Interviewer: The target is a transcriptional regulator from Candidatus Beckwithbacteria, possibly one domain of it: MIYSQYLKERFKDPRFEKLILEHPERYQVAIAIIKTRFRKGWSQRYLAKKAKTTQAVISRVENMNVDSTVRLIRKIAVALGKRLEISFVFPA

The starting nanobody, numbered sequentially rather than by an antibody scheme, is: EVQLVESGGGVVQPGGSLRLSCVASRISISLLGMAWYRQTPGNQRDWLATISIRGSTNYADSVKGRFTVSRDNAKNTVYLQMNSLRPEDTALYYCRDQILEYWGQGTLVTVSS

Predicted starting complex, target first:
């Protein structure tokens, strides 16, 4: 299953849509993690092992159920072979 | 299946304007960030503009001030208004959703005297 099919199933849940609109920054983090994890063929449990955390933590981040610390997001990014970069942009 | 369809390309003289449209099907663009890219033969696709799910916009330096991205959620359509067109703007123009990463088929813009 490719990640776009996974996300289309998640979009069927109106609670997921609400979280996207209320927490666009959580959504950006979740998408980056899901996309990269799927490209590697990794489960949430395997990513949790690589990031030295739990599957429950990965699940909460991917479901946008928590404001994650920068430290946690960086640990996950490094486990995925990525570098975390954060910028502040002018408002629309 | 999710589809993105661009339209509005054509031939225009330097200094002219065009408005491109990208209509999405089977998913609401309000859940997606949308972006415009262009490609010349033999080159990679270049990013031009992004509109976020909250409506904030960002532009490549090469088009800032000349191109404007906007959207109409009711029509499930994103637009690229292109003003002050130059010969170097000649390219195949694509829209892309930033979440599912689908591409449209592209619409050709030719700027020539």
């Amino acid at each position: 299953m490719i990640y776009s099919q996974y996300l289309k199933e998640r979009f069927k849940d109106p609670r997921f849509e609400k979280l996207i609109l209320e927490h666009p920054e959580r959504y950006q983090v979740a998408i980056a993690i899901i996309k990269t994890r799927f490209r590697k063929g990794w489960s949430q449990r395997y990513l949790a092992k690589k990031a030295k955390t739990t599957q429950a933590v990965i699940s909460r981040v991917e479901n946008m159920n928590v404001d994650s610390t920068v430290r946690l997001i960086r640990k996950i990014a490094v486990a995925l072979g990525k570098r975390l970069e954060i910028s502040f942009v002018f408002p629309a | 299946e999710v589809q993105l369809v661009e339209s509005g390309g054509g031939v225009v003289q330097p200094g002219g304007s065009l408005r491109l449209s990208c209509v999405a099907s089977r998913i609401s663009i309000s859940l997606l960030g949308m972006a415009w890219y262009r490609q010349t033969p033999g080159n990679q696709r270049d990013w031009l503009a992004t509109i976020s799910i909250r409506g904030s916009t960002n532009y490549a330096d090469s088009v800032k001030g000349r191109f404007t991205v906007s959207r109409d959620n009711a029509k499930n359509t994103v637009y690229l208004q292109m003003n002050s067109l130059r010969p170097e703007d000649t390219a195949l123009y694509y829209c892309r959703d930033q979440i599912l990463e689908y591409w449209g088929q592209g619409t050709l813009v030719t700027v020539s005297s």

Designer: Every structure and binding effect here is computed, not measured.

Interviewer: The first variant changes binder serine 56 to proline and glutamate 101 to phenylalanine. Ser56 has no steady contact, while Glu101 rests against target Tyr3 and forms salt bridges with Lys35 and Arg39. What would you expect for binding?

Designer: Probably a weakening. The model cannot place this variant confidently. Phenylalanine cannot pair with those positive charges, though proline may also distort its loop.

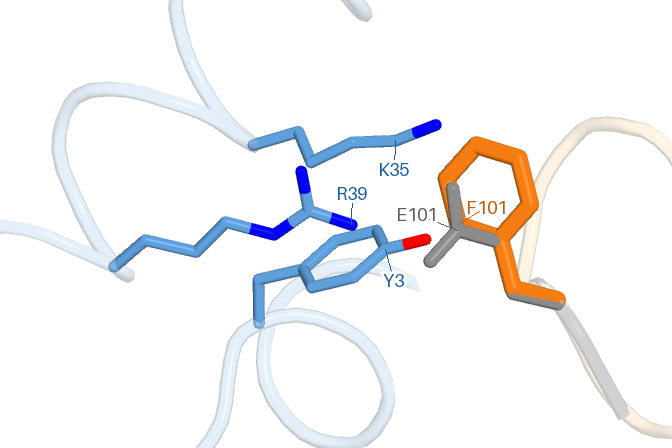
Glutamate 101 to phenylalanine, overlaid on the earlier pose near target Tyr3, Lys35 and Arg39, with the old side chain gray, the new orange and the target blue. In every panel, a dashed line is a polar contact in that particular model; the text counts only contacts that most of the models share.

Interviewer: Back on the starting design, isoleucine 99 goes to valine and glutamate 101 to tyrosine. Ile99 touches target Phe11 and Ile31 and has a backbone hydrogen bond to Tyr3. Does this help or hurt?

Designer: It is predicted to hurt, again with no reliable pose. I suspect the removal of Glu101's charge, but valine's effect cannot be separated.

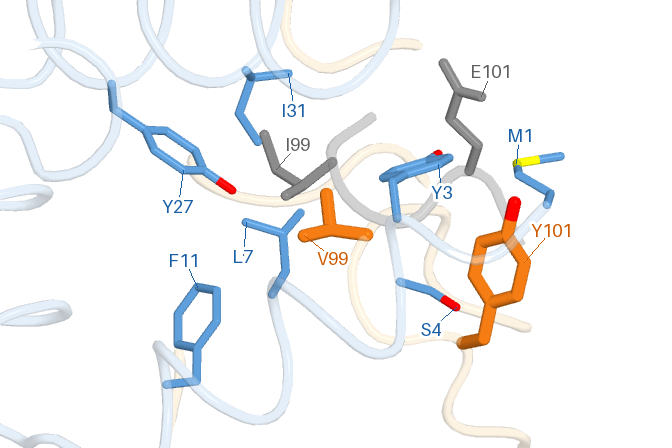
Isoleucine 99 to valine and glutamate 101 to tyrosine, with target Tyr3, Phe11 and Ile31.

Interviewer: What is your verdict on arginine 54 to lysine with leucine 100 to glycine? Arg54 has no stable partner, and Leu100 lies against target Leu7, Lys8 and Phe11.

Designer: Unfavourable; predicted binding goes down, and the pose is uncertain. Glycine removes the side chain covering that helix and loosens the loop, which likely matters more than the conservative lysine.

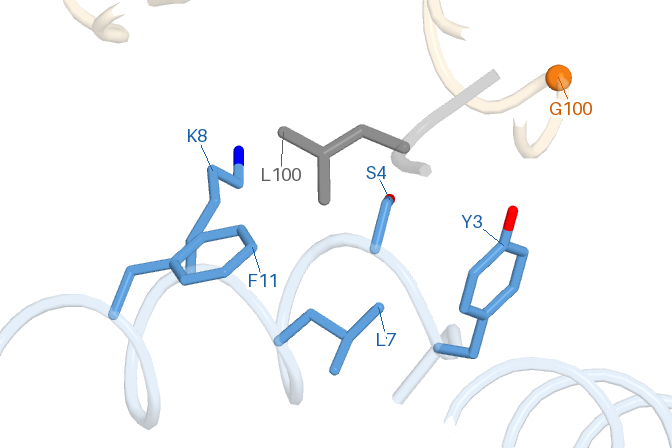
Leucine 100 to glycine, overlaid on the earlier pose beside target Leu7, Lys8 and Phe11.

Interviewer: Would serine 30 to arginine with serine 56 to isoleucine hurt the binder's grip? Ser30 only grazes target Leu21, and Ser56 holds nothing steadily.

Designer: No, the model expects a large improvement, and this becomes the working design. Ile56 reaches target Val89, while Arg30 just brushes Glu17 and Leu21. Binder Ile99 loses target Phe11. The added hydrophobic contact near the target's tail plausibly helps, although either change could contribute.

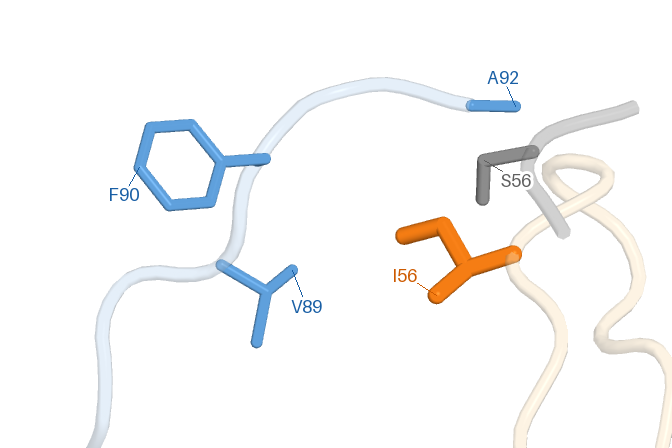
Serine 56 to isoleucine, with target Val89, Phe90 and Ala92.

Interviewer: Binder Arg54 now touches target Pro24 and pairs with Glu25, while Glu101 still bridges to target Lys35 and Arg39. How do arginine 54 to isoleucine and glutamate 101 to lysine alter the interaction?

Designer: The predicted interaction is greatly diminished, with no dependable pose. Both changes remove a complementary charge, and lysine would probably be repelled by the target's positive patch.

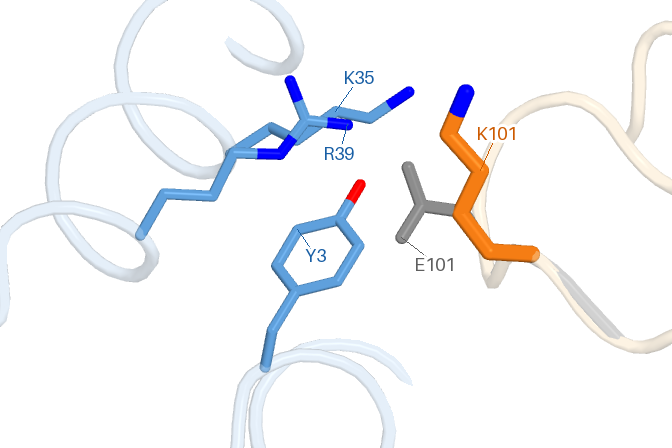
Glutamate 101 to lysine, overlaid on the earlier pose near target Tyr3, Lys35 and Arg39.

Interviewer: Tell me whether leucine 31 to tyrosine with isoleucine 56 to methionine affects binding. Leu31 contacts target Glu17, Ile20 and Leu21, with a backbone hydrogen bond to Tyr27. Ile56 touches target Val89.

Designer: It seems to: modelled binding weakens. Yet those contacts persist, Tyr31 adds a hydrogen bond to target Glu17, and binder Ile99 regains target Phe11. The contacts don't explain this result.

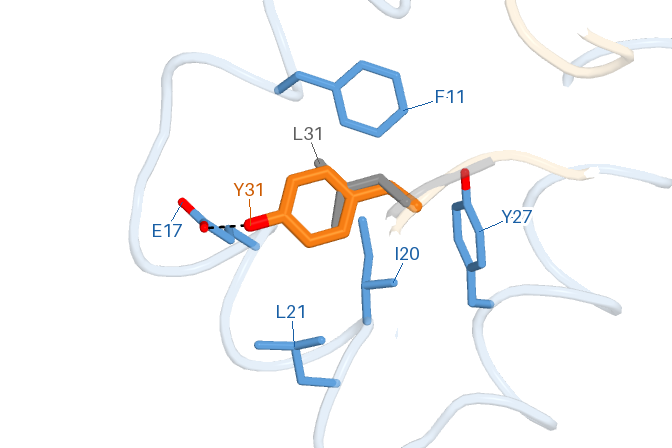
Leucine 31 to tyrosine, with target Glu17, Ile20, Leu21 and Tyr27.

Interviewer: What would you expect from isoleucine 99 to methionine and leucine 100 to methionine? The first sits against target Tyr27 and Ile31, the second against Leu7, Lys8 and Phe11.

Designer: Much weaker binding is predicted. Both methionines keep the same partners, so the cause is unclear. Flexible, unbranched chains may fit less snugly or cost more to hold still.

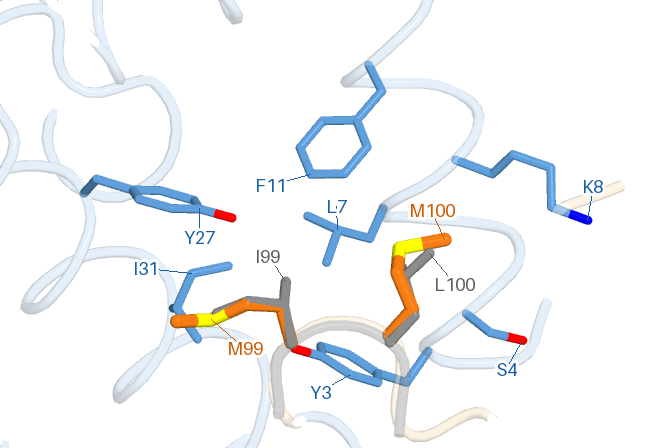
Isoleucine 99 and leucine 100 to methionine, with target Leu7, Phe11, Tyr27 and Ile31.

Interviewer: From those same contacts, does isoleucine 99 to valine with leucine 100 to valine help or hurt?

Designer: It hurts badly in the prediction. Val99 adds target Phe11, but Val100 trades target Lys8 for Ser4, and binder Tyr102 loses its hydrogen bond to Lys8. Valine may lack the shape to cover that helix from position 100.

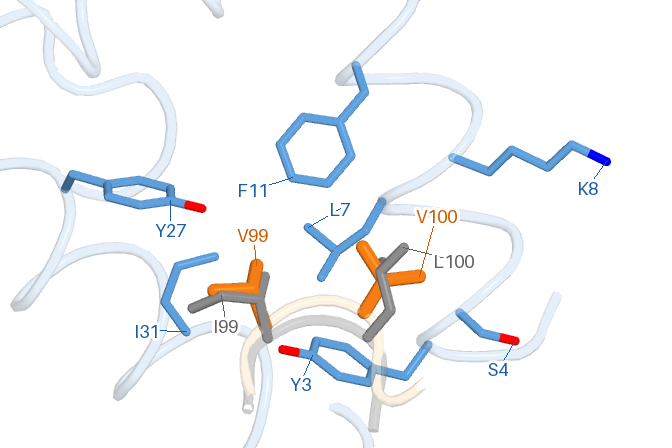
Isoleucine 99 and leucine 100 to valine, with target Ser4, Leu7, Lys8 and Phe11.

Interviewer: What verdict would you give leucine 31 to isoleucine with isoleucine 99 to valine? Leu31 lies against target Glu17, Ile20 and Leu21, and Ile99 against target Tyr27 and Ile31.

Designer: Favourable; predicted binding goes up, and both changes enter the working design. Binder Ile31 exchanges target Leu21 for Phe11, and Val99 exchanges target Tyr27 for Phe11. Both backbone hydrogen bonds survive. Closing around that aromatic ring may be the benefit. Valine at 99 is evidently acceptable here, with Leu100 and Glu101 intact.

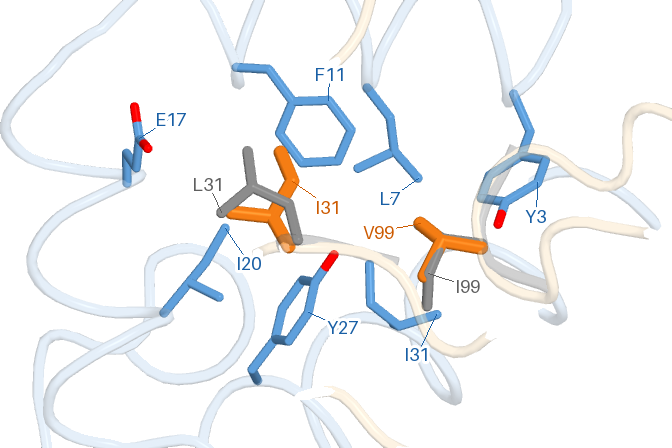
Leucine 31 to isoleucine and isoleucine 99 to valine, with target Phe11, Ile20 and Tyr27.

Interviewer: Would isoleucine 56 to leucine with valine 99 to alanine hurt the grip? Ile56 now spans target Val89, Pro91 and Ala92, and Val99 touches target Phe11 and Ile31.

Designer: Yes, it is expected to weaken binding. Leu56 keeps only target Val89, and Ala99 loses target Ile31. New contacts from binder Ile31 to target Leu21 and binder Leu32 to target Phe11 apparently fail to offset the thinner packing.

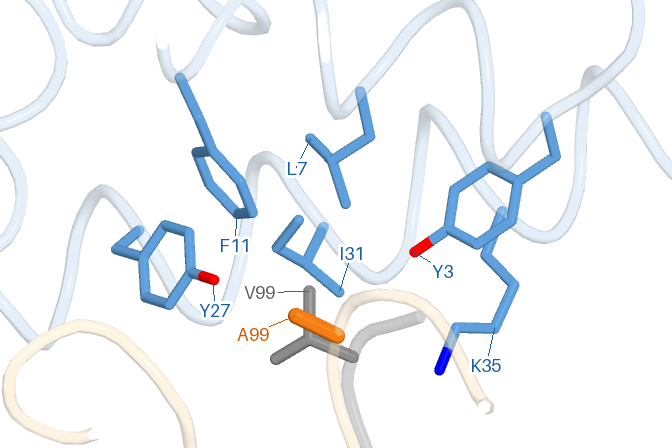
Valine 99 to alanine, with target Tyr3, Phe11 and Ile31.

Interviewer: How do isoleucine 53 to glutamine and arginine 54 to tyrosine alter the interaction? Both old residues touch target Pro24, and Ile53 also meets target Tyr27.

Designer: The computed interaction is sharply diminished. Gln53 loses target Pro24, while Tyr54 keeps it and adds Gln28. Other losses include a salt bridge that binder Arg30 makes with target Glu17 in the working design. A polar residue at 53 may suit this hydrophobic spot poorly, or the tyrosine may displace neighbouring loops.

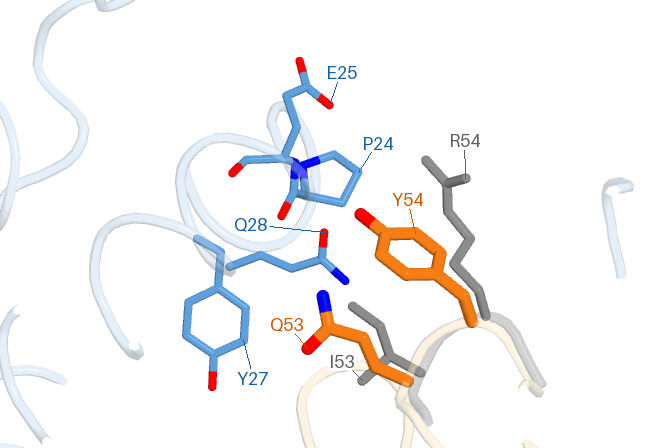
Isoleucine 53 to glutamine and arginine 54 to tyrosine, with the old binder overlaid on the new pose near target Pro24, Glu25, Tyr27 and Gln28.

Interviewer: Does arginine 30 to tyrosine with glycine 55 to isoleucine affect binding? Arg30 has that bridge to target Glu17, and Gly55 scarcely reaches target Ala92.

Designer: It seems to: predicted binding weakens greatly. Tyr30 hydrogen-bonds to target Glu17 and touches Leu21, but the charge pairing is gone. Ile55 settles on target Ala92, while binder Ile56 loses both Ala92 and Pro91. The added bulk may crowd out a useful neighbour.

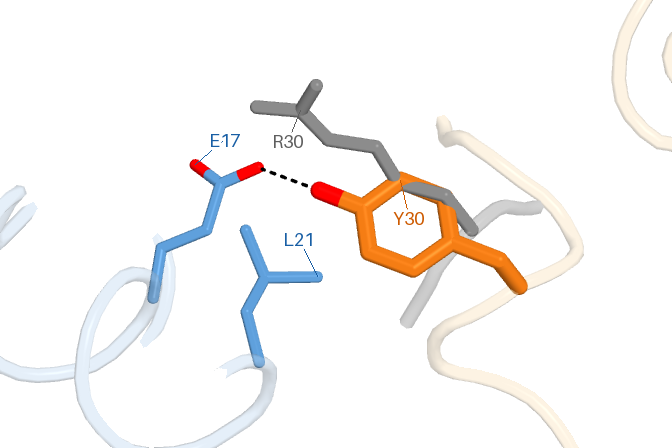
Arginine 30 to tyrosine, with target Glu17 and Leu21.

Interviewer: What would you expect from glycine 33 to proline with glutamine 98 to glutamate? Gly33 has no lasting contact, and Gln98 has a backbone hydrogen bond to target Lys35.

Designer: Probably stronger binding, by the prediction, so the working design takes both. Their contacts are unchanged and offer no explanation. Proline might steady the binder's backbone, and glutamate might favour the positive region around target Lys35.

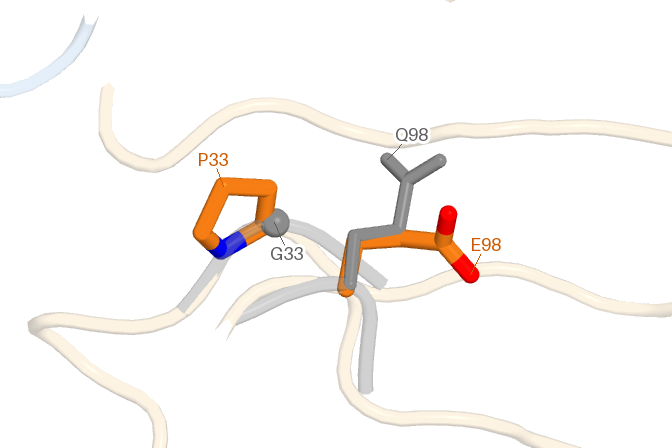
Glycine 33 to proline and glutamine 98 to glutamate, with no target residue close enough to draw.

Interviewer: Does valine 99 to tyrosine with leucine 100 to isoleucine help or hurt? Val99 touches target Phe11 and Ile31, and Leu100 covers target Ser4, Leu7, Lys8 and Phe11.

Designer: It hurts, according to the model. Tyr99 meets target Tyr27 instead of Phe11, Ile100 loses target Lys8, and binder Ile53 slips off target Pro24. The ring may be too large, and isoleucine, like valine, may branch too near the backbone for position 100.

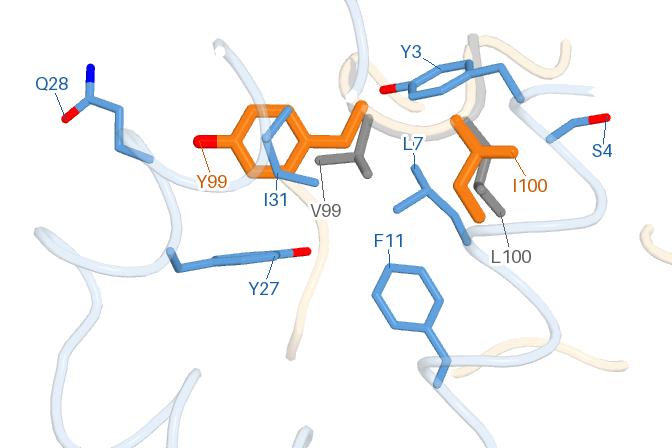
Valine 99 to tyrosine and leucine 100 to isoleucine, with target Leu7, Phe11, Tyr27 and Ile31.

Interviewer: What is your verdict on binder isoleucine 31 to tyrosine with glutamate 101 to isoleucine? The first contacts target Phe11, Glu17 and Ile20, and the second pairs with Lys35 and Arg39.

Designer: Strongly unfavourable; predicted binding falls steeply, and no trustworthy pose emerges. Every replacement of Glu101 so far leaves the pose uncertain, which implicates its salt bridges, though tyrosine at 31 also appears in an earlier weaker variant.

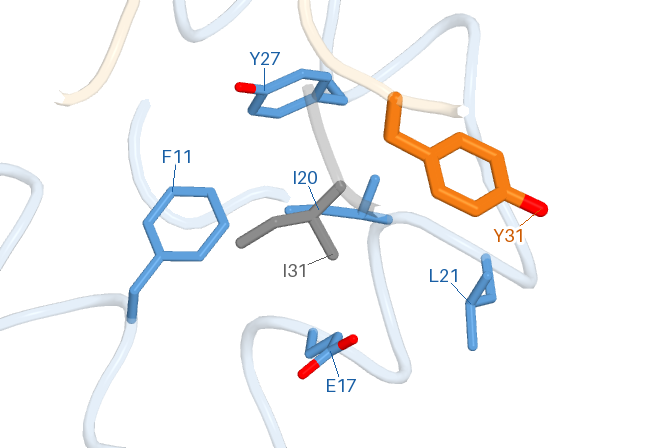
Binder isoleucine 31 to tyrosine, with target Phe11, Glu17, Ile20 and Tyr27.

Interviewer: Would isoleucine 53 to aspartate with isoleucine 56 to tyrosine hurt the grip? Ile53 rests on target Pro24 and Tyr27, and Ile56 on target Val89 and Ala92.

Designer: Yes, modelled binding is far weaker. Asp53 only skims target Ile20 and Tyr27, Tyr56 shifts from target Val89 to Pro91, and binder Tyr102 loses its hydrogen bond to target Lys8. A short, charged side chain probably suits the hydrophobic surface opposite 53 poorly, and leaving Val89 may add to the cost.

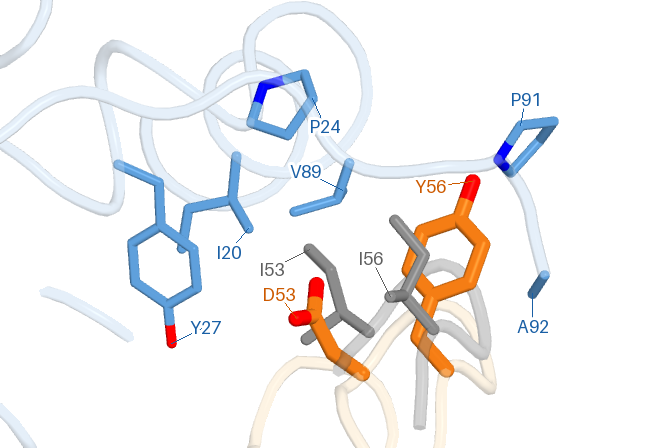
Isoleucine 53 to aspartate and isoleucine 56 to tyrosine, with target Pro24, Tyr27, Val89 and Pro91.

Interviewer: How do binder isoleucine 31 to leucine and valine 99 to isoleucine alter the interaction? Both currently touch target Phe11, and the changes restore the starting residues.

Designer: The predicted interaction is diminished, agreeing with the earlier preference for the isoleucine and valine pair. Both keep Phe11, with Leu31 adding target Leu21 and Ile99 adding target Tyr27. However, binder Ile27 loses target Phe11 and Ile53 loses target Pro24. So merely reaching Phe11 seems insufficient; how the pair fits with its neighbours may matter too.

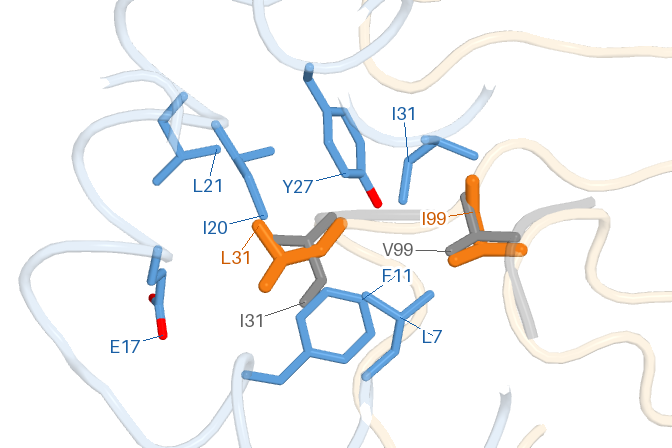
Binder isoleucine 31 to leucine and valine 99 to isoleucine, with target Phe11, Leu21 and Tyr27.

Interviewer: Tell me whether valine 99 to phenylalanine with tyrosine 102 to arginine affects binding. Val99 sits against target Phe11 and Ile31, and Tyr102 hydrogen-bonds to target Lys8.

Designer: It seems to: computed binding weakens greatly. Phe99 swaps target Phe11 for Tyr27, as tyrosine does there. Arg102 loses the hydrogen bond and only grazes target Ser4. Excess bulk at 99 and a positive charge near target Lys8 are both plausible causes.

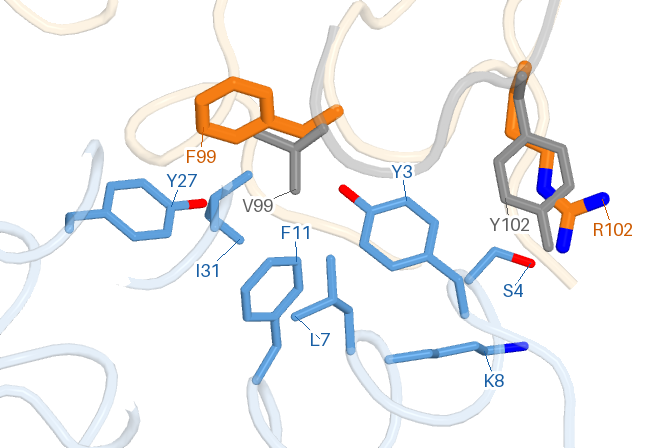
Valine 99 to phenylalanine and tyrosine 102 to arginine, with target Ser4, Lys8, Phe11 and Tyr27.

Interviewer: Which design comes out best overall?

Designer: The working design carrying Arg30, Ile31, Pro33, Ile56, Glu98 and Val99. It has a confidently modelled interface and is predicted to bind far better than the start: EVQLVESGGGVVQPGGSLRLSCVASRISIRILPMAWYRQTPGNQRDWLATISIRGITNYADSVKGRFTVSRDNAKNTVYLQMNSLRPEDTALYYCRDEVLEYWGQGTLVTVSS

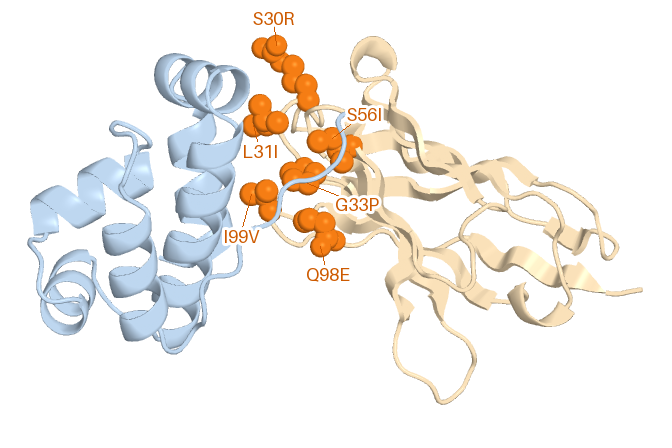
The whole final complex, with the target pale blue, the binder pale orange and side chains that differ from the start as orange spheres.

Interviewer: What does this target want from a binder?

Designer: The predictions favour closely fitted aliphatic side chains flanked by complementary charges, though the changes come in pairs, so individual preferences are inferences. Binder Ile27, Ile31, Val99 and Leu100 gather around target Phe11, with backbone hydrogen bonds from positions 31 and 99 to target Tyr27 and Tyr3. Binder Ile53 covers target Pro24 and Tyr27, and Ile56 extends the hydrophobic contact to target Val89 and Ala92.

Around that core, they favour glutamate at 101 facing target Lys35 and Arg39, arginines at 30 and 54 facing target Glu17 and Glu25, and tyrosine at 102 bonding to target Lys8. Binder Pro33 and Glu98 are favoured together, for uncertain reasons.

The predictions argue against removing the charge at 101, putting aromatic rings at 31 or 99, shrinking 99 to alanine, replacing Leu100, making 53 polar or crowding position 55. Even among similar hydrophobic residues, shape appears to matter, and an added contact does not guarantee better predicted binding.